The target was a bacterial four helix bundle protein.

Target sequence: MDDLRGRTKRLALNVIRFVGQLPGSMEGRIIGRQVLRSATSVGAHYRECRHSRSRAEFRSKLGLALQELEETLYWLELLKESKVSAGPGLEALMNECDELIAILIACIKTTKQSGKA

Starting antibody Fv, numbered sequentially along each chain: VH: QVQLQQSGPRLVRPSQTLSLTCAISGDSITKSGSRLSWIRQSPSRGLEWLGRTYLSFKWLNDYAVSVKSRITVNPDTSRNQFTLQLNSVTPEDTALYYCARAGYDYRTGKGELIFYWGQGTLVTVSS VL: QSALTQPASVSGSPGQSITISCTGTSSDVGRYSHVNWYQQHPDKAPKVLLYEVSKRPSGVSSRFSGSKSGNTASLTISGLQAEDQADYHCSSYAINDVVVFGGGTKLTVL

Folding the sequences together gives this model.
């Protein structure tokens, strides 16, 4: 879990850098704003879940981070499939989103199953 | 130190399949961010990117339009290698073939580079 | 034919600056900021000089710089040295994640 604090912050910083390189077209500006908002929210929600009073509250708040990750991946997919963006930076962000989604799902499952410290 | 070692025939007859292998030492082909590419070079066309394979949540491929109907790039994780197959070759496929590994280091912010190249294999397509 | 257009040759004297152009289309150089430059000495594989238009890998001299305007990317070599004599290639990402190369430029020093 401690690695996730750093990874989600790094995702946000890398999306900030990525958005700055998008074209100035309508679709680049609009989709760029959406992906920036969702990507920066992932780490914010993750930090909130770290202060939960119960396992149920933790899973609920972690679910919010997962929702923002799924949304972030969606905006990146749109940028790729619309050909607004391409290249290894976009591919790396999509891969990191996929990896983090898998990790958060596993964390939610483990918290439900373990019920322990 | 990462090294790419190529192997395969140097003479192929027209209409046959050109097959080359690239073995990687010093790192895994499954390392996140790695892209495994084939590039060829001829006096008439210069450098020409043919295609790549890379691992996301599964192995994916991208191919140059000019060869897309004839090319396959496959990983072999058990041998830490990847291959090029180019079907139905003609003398126009005569070239110096390079395998290459590009990497994206997400933690340092370095973009994709083609910075590990094989030694090159000159393949002649002739009867 | 190569997808990107480079001059066939360029020459300069030691100490001078020279610029090599790489012209593509709105579907590659003009669309994305993913232009790479490679140096290739005789009988050797190419090596990367610049990536993402202007970024230098570790170990590459600051004498090498890059820029892009519209559909044209440029490599500038300042303080030209004898060992800079080589072939120079550009590449760019294009639509559908394919990569396209320029035809190459032979740089002659003196």
């Amino acid at each position: 879990m401690d690695d996730l604090r750093g990874r989600t912050k790094r995702l946000a910083l890398n999306v900030i850098r990525f958005v700055g390189q998008l074209p100035g077209s309508m679709e680049g500006r609009i989709i760029g704003r959406q992906v920036l908002r969702s990507a920066t929210s992932v780490g914010a929600h993750y930090r909130e879940c770290r202060h939960s009073r119960s396992r149920a509250e933790f899973r609920s708040k972690l679910g919010l981070a997962l929702q923002e990750l799924e949304e972030t991946l969606y905006w990146l997919e749109l940028l790729k499939e619309s050909k607004v963006s391409a290249g290894p930076g976009l591919e790396a962000l999509m891969n990191e989103c996929d990896e983090l989604i898998a990790i958060l799902i596993a964390c939610i499952k483990t918290t439900k199953q373990s019920g322990k410290a | 130190q990462v090294q790419l070692q190529q192997s395969g025939p140097r003479l192929v007859r027209p209409s046959q399949t050109l097959s080359l292998t690239c073995a990687i030492s010093g790192d895994s082909i499954t390392k996140s961010g790695s892209r495994l590419s084939w590039i060829r070079q001829s006096p008439s066309r210069g450098l020409e990117w043919l295609g790549r394979t890379y691992l996301s949540f599964k192995w994916l491929n991208d191919y140059a339009v000019s060869v897309k109907s004839r090319i396959t790039v496959n990983p072999d994780t058990s041998r830490n290698q990847f291959t090029l197959q180019l079907n139905s070759v003609t003398p126009e496929d005569t070239a110096l073939y390079y395998c290459a590994r590009a990497g994206y280091d997400y933690r340092t912010g370095k973009g994709e580079l083609i910075f590990y190249w094989g030694q090159g294999t000159l393949v002649t397509v002739s009867s | 034919q190569s997808a990107l257009t480079q001059p066939a040759s360029v020459s300069g004297s030691p100490g001078q600056s020279i610029t090599i152009s790489c012209t593509g289309t709105s579907s590659d150089v003009g669309r994305y900021s993913h232009v790479n430059w490679y140096q290739q000495h005789p009988d050797k594989a190419p090596k990367v000089l610049l990536y993402e238009v202007s970024k230098r890998p570790s170990g590459v001299s600051s004498r090498f710089s890059g820029s892009k305007s519209g559909n044209t990317a440029s490599l500038t070599i300042s303080g030209l040295q004898a060992e800079d004599q080589a072939d120079y290639h550009c590449s760019s990402y294009a639509i559908n994640d394919v990569v396209v190369f320029g035809g190459g430029t032979k740089l002659t020093v003196l």

All structures and binding effects described here were computed, not measured.

For the mutant carrying VH F57K, predicted association with the target was favored over the starting design. In CDR-H2, the phenylalanine had rested against target D98, whereas the lysine only grazed it. A positive side chain plausibly suited that acidic neighbor better than an aromatic ring did. Hydrogen bonds also moved: VH S32 gained one to target E99 and the VH R107 backbone one to target R10, while VH S56 lost its bond to target N95. This mutant became the baseline.

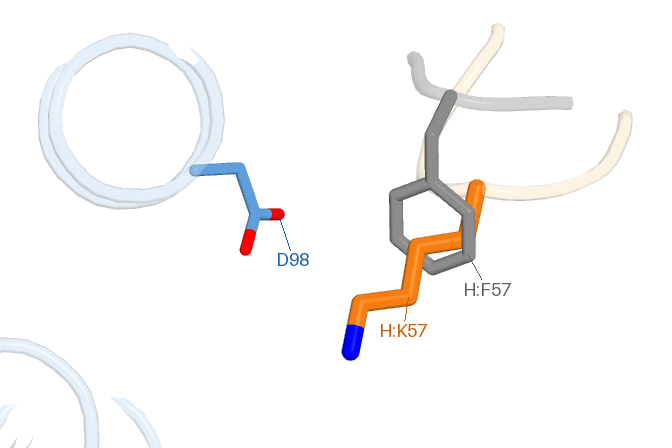
VH F57K beside target D98, with the old side chain gray, the new one orange and the target's residue blue. Only one of the repeated predictions is pictured each time, with dashes for its possible hydrogen bonds; the description keeps to bonds found in a majority of the models.

The takeaway for VH R107D was that predicted binding improved. This CDR-H3 arginine had formed salt bridges with target E96 and E99 and a backbone hydrogen bond to target R10, but it also pressed against the positive target R7. The aspartate merely brushed target R10, and new hydrogen bonds joined VH Y104 to target N14 and the VH L55 backbone to target N95. Relief of charge repulsion, together with those bonds, may have outweighed the lost salt bridges. The mutation was kept.

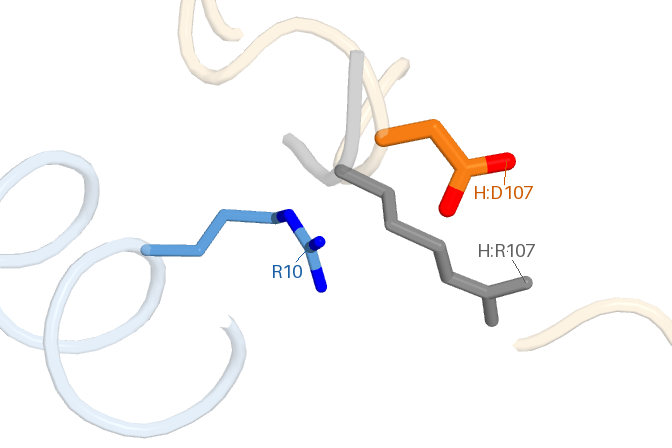
VH R107D near target R10, with the old binder laid onto the new pose.

For VH K110Y, binding was computed to be weaker than the baseline's. The CDR-H3 lysine had hydrogen-bonded to target R17 through its backbone, and the tyrosine traded that bond for packing on the same arginine. VH Y54 also came away from target E91, and VH L55 lost its bond to target N95. The new packing apparently did not repay those losses, and the baseline stood.

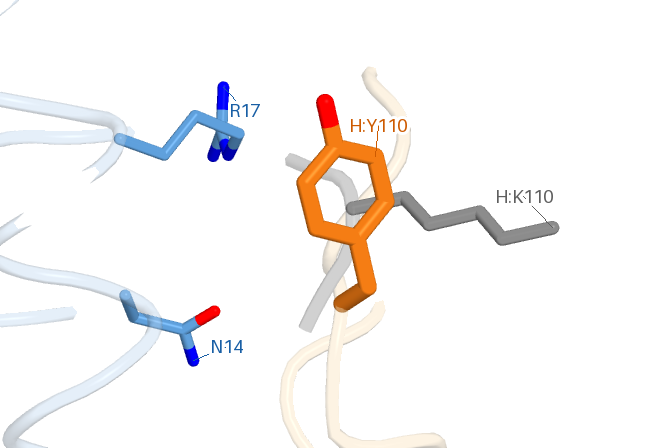
VH K110Y with target N14 and R17.

The VL D97Y mutant was expected to bind far less tightly than the baseline. The CDR-L3 aspartate had lightly touched target K80, A86 and G87. The tyrosine packed against the first two and hydrogen-bonded to the target K80 backbone. However, VL Y32 and VL H34 both lost their packing on target A86 as VL Y93 took it up, suggesting that the added bulk disturbed how CDR-L1 sat on this target loop. The mutation was dropped.

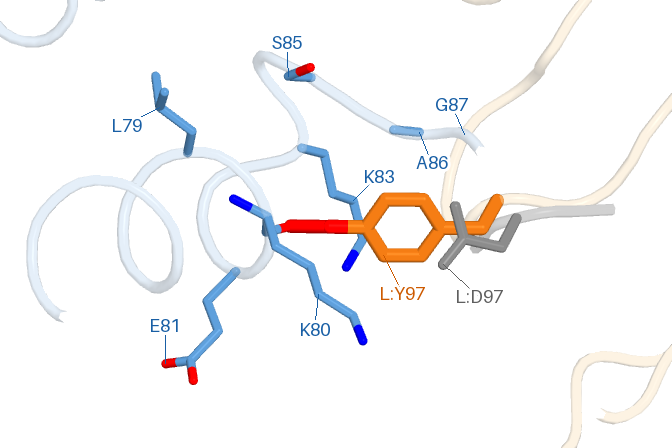
VL D97Y among target L79, K80, E81, K83, S85, A86 and G87.

With VH S56N, VL Y93W and VL N96V together, the predicted change in binding was a large decrease. In the baseline, VH S56 in CDR-H2 hydrogen-bonded to target N95, while in CDR-L3 VL Y93 lay against target G87 and VL N96 hydrogen-bonded to target K83. The mutant could not be placed reliably on the target and was set aside. Lost hydrogen bonds or an oversized ring could have contributed, but no single mutation could be blamed.

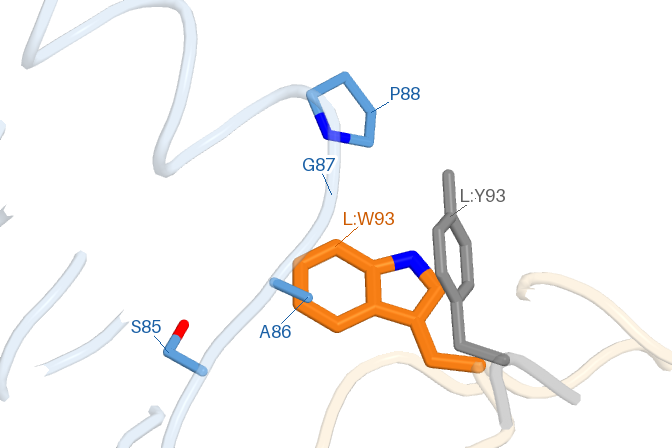
VL Y93W with target S85, A86, G87 and P88.

VH Y54K came out as probably indistinguishable from the baseline in modelled binding. The CDR-H2 tyrosine had leaned on target E91, and the lysine kept that contact while adding a salt bridge. Meanwhile, the acidic VL D97 came close to the same glutamate, and VL H34 lost its packing on target A86. These effects may have cancelled, and the tyrosine stayed.

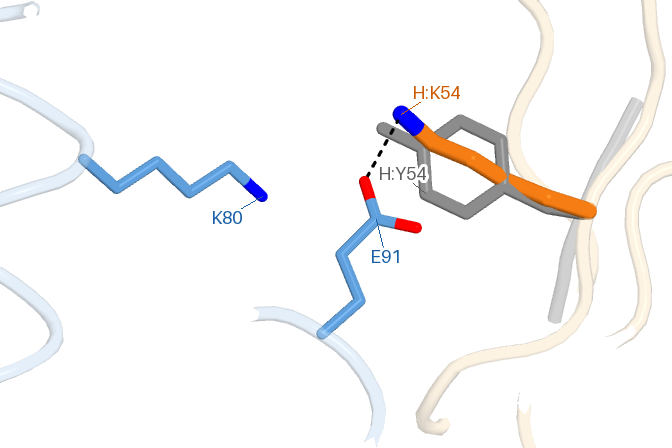
VH Y54K with target K80 and E91.

With VH S32Y, predicted association was disfavored relative to the baseline. The CDR-H1 serine had skimmed target A92 and N95, and the much larger tyrosine still only skimmed target A92. VH Y106 gained packing on that alanine but left target R10, and VH Y104 lost both its hydrogen bond to target N14 and its packing on target A92. The ring seemed to unsettle CDR-H3 while adding little itself, and it was not kept.

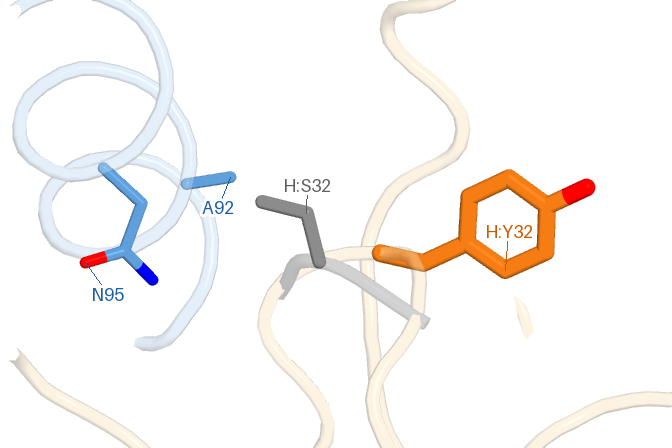
VH S32Y near target A92 and N95.

The upshot of VH Y104A was that predicted binding deteriorated sharply. This CDR-H3 tyrosine had spanned two parts of the target, hydrogen-bonding to N14 on one helix and covering P88, G89 and A92 on another. Alanine made no lasting contact, and nearby VH Y106 lost its packing on target R10 and its backbone bond to target N14. The tyrosine, which was retained, probably supported its own loop as well as touching the target.

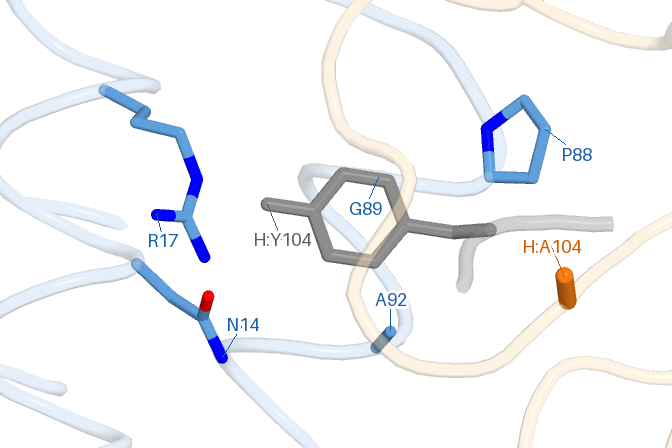
VH Y104A with target N14, R17, P88, G89 and A92.

Much weaker binding was computed for VL R31D. The CDR-L1 arginine had lain along target K83 and hydrogen-bonded to the backbone of target S82 and K83, where a helix ends. Carbonyls exposed at a helix end generally welcome a positive hydrogen-bond donor, which aspartate is not. That explanation remained an inference, since the mutant had no dependable pose. The baseline was unchanged.

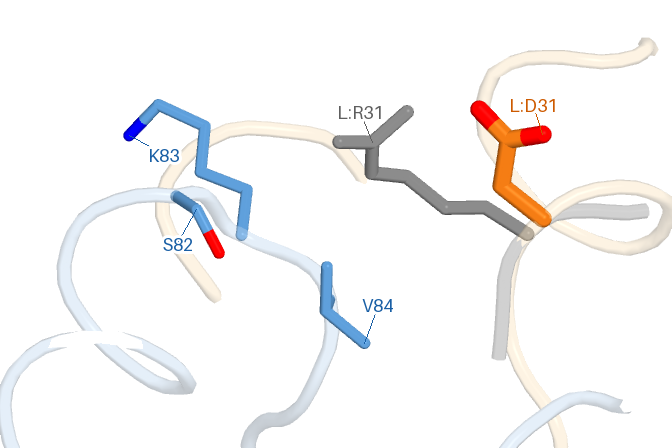
VL R31D by target S82, K83 and V84, with the mutant laid onto the earlier design's pose.

The VL K55W mutant was predicted to hold the target far less tightly than the baseline. This CDR-L2 lysine had made only glancing contact with target Q21, and with tryptophan no trustworthy arrangement of the complex emerged. So slight a contact did not explain so large a loss. The lysine stayed.

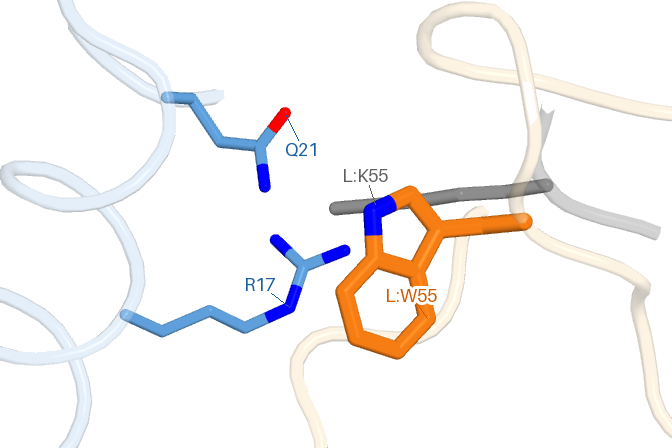
VL K55W near target R17 and Q21.

For VL R31E, the computed change was a steep fall in binding. The arginine's bonds to the backbone of target S82 and K83 were again at stake, and again the pose was uncertain. Glutamate reaches farther than aspartate yet also fared badly, which pointed to charge or the missing donor more than to length. It was not carried forward.

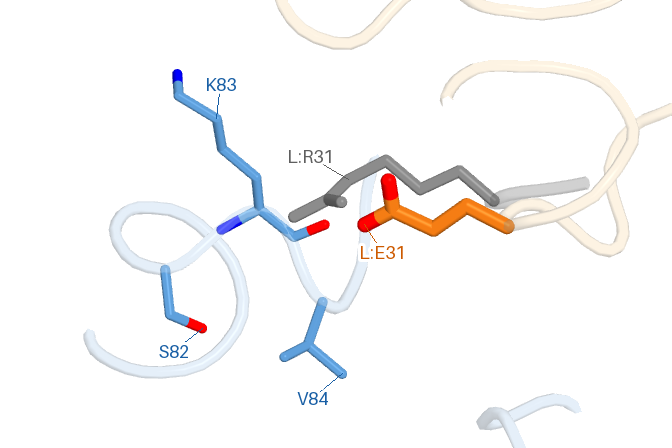
VL R31E by target S82, K83 and V84, with the mutant laid onto the earlier design's pose.

The prediction flagged VL Y93I as probably tighter than the baseline. The CDR-L3 tyrosine had packed against target G87, whereas isoleucine scarcely reached target A86 and G87, and VL D97 moved near the like-charged target E91. These contacts did not account for the gain. The mutation joined VH F57K and VH R107D in the baseline.

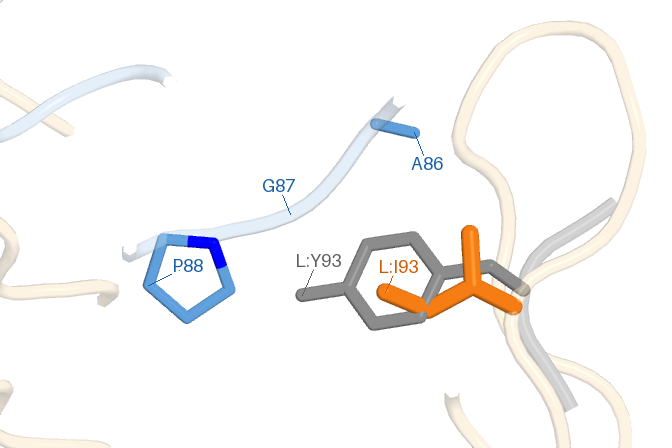
VL Y93I with target A86, G87 and P88.

For the mutant combining VH R35A, VH K110Y and the reversion VL I93Y, predicted association was favored over the baseline. In CDR-H1, VH R35 had contacted target G87 and P88 and formed a salt bridge with target E91, while the alanine kept only the proline contact. VH Y110 lay on target R10 and L13, replacing the lysine's backbone bond to target R17, and VL Y93 settled against target A86 and G87.

The whole pose shifted: VH R52 and VH Y54 closed onto target P88, and VH Y104 left target G89 and A92 for target Q21. That shift may explain why VH K110Y, unfavorable alone, was accommodated here, but no one mutation could take the credit. All three were carried forward.

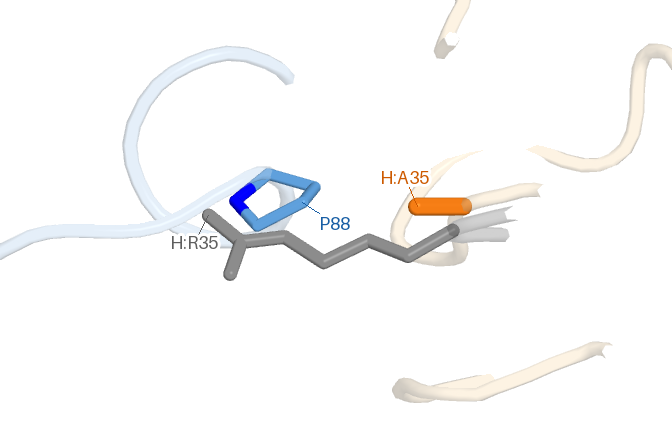
VH R35A beside target P88, with the old binder laid onto the new pose.

The takeaway for VL N96W was that modelled binding deteriorated. The CDR-L3 asparagine had just touched target K83, and tryptophan packed against it more fully. VH S56 and VH L60 gained contacts with target E91, but VH R52 left target P88, and VL Y32 and VL Y93 lost their packing on target A86. As with VL D97Y, added bulk seemed to cost contacts along the target loop, and the mutation was dropped.

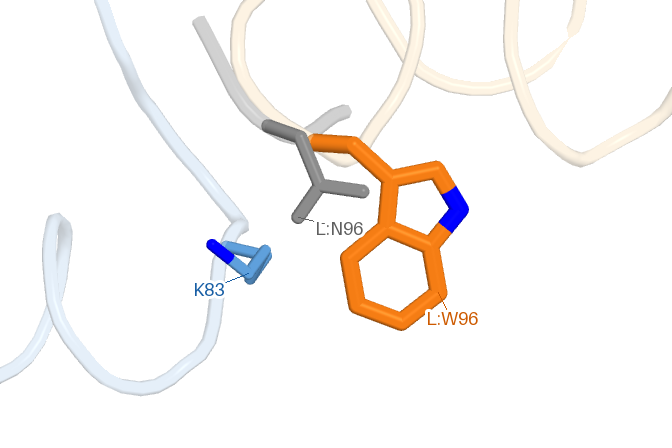
VL N96W beside target K83.

The best design carried VH R35A, F57K, R107D and K110Y with the starting VL, and was predicted to bind far better than the start, with a confidently modelled interface.

Final sequence: VH: QVQLQQSGPRLVRPSQTLSLTCAISGDSITKSGSALSWIRQSPSRGLEWLGRTYLSKKWLNDYAVSVKSRITVNPDTSRNQFTLQLNSVTPEDTALYYCARAGYDYDTGYGELIFYWGQGTLVTVSS VL: QSALTQPASVSGSPGQSITISCTGTSSDVGRYSHVNWYQQHPDKAPKVLLYEVSKRPSGVSSRFSGSKSGNTASLTISGLQAEDQADYHCSSYAINDVVVFGGGTKLTVL

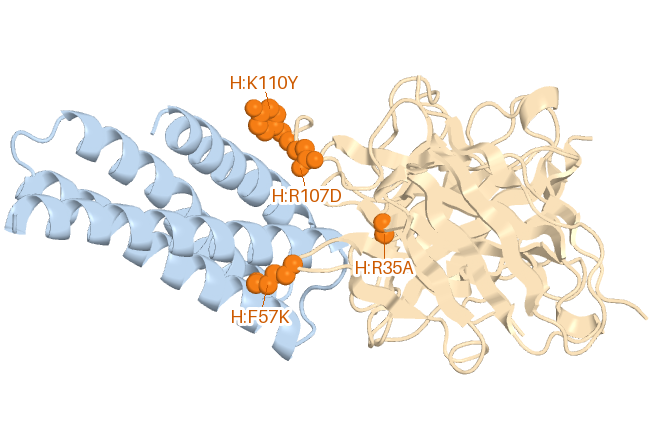
The whole final complex, with the target pale blue, the binder pale orange and side chains that differ from the start as orange spheres.

Overall, the predictions favored a binder that closely followed the target from K83 to P88. That meant a positive donor at VL 31 for the target K83 backbone, VL Y32 against target S85 and A86, and VH A35, R52 and Y54 around target P88. VL 93 accepted isoleucine or tyrosine, depending on context. Along the target helix from R10 to Q21, the favored design used tyrosines at VH 104, 106 and 110, polar VL S33 and H34 at target Q21, and acidic VL E52 opposite target R17. Lysine was preferred at VH 57 facing target D98, and aspartate over arginine at VH 107. The predictions disfavored acids at VL 31, alanine at VH 104, and large aromatics at VH 32 or VL 55, 96 and 97, even where the new ring added contacts of its own.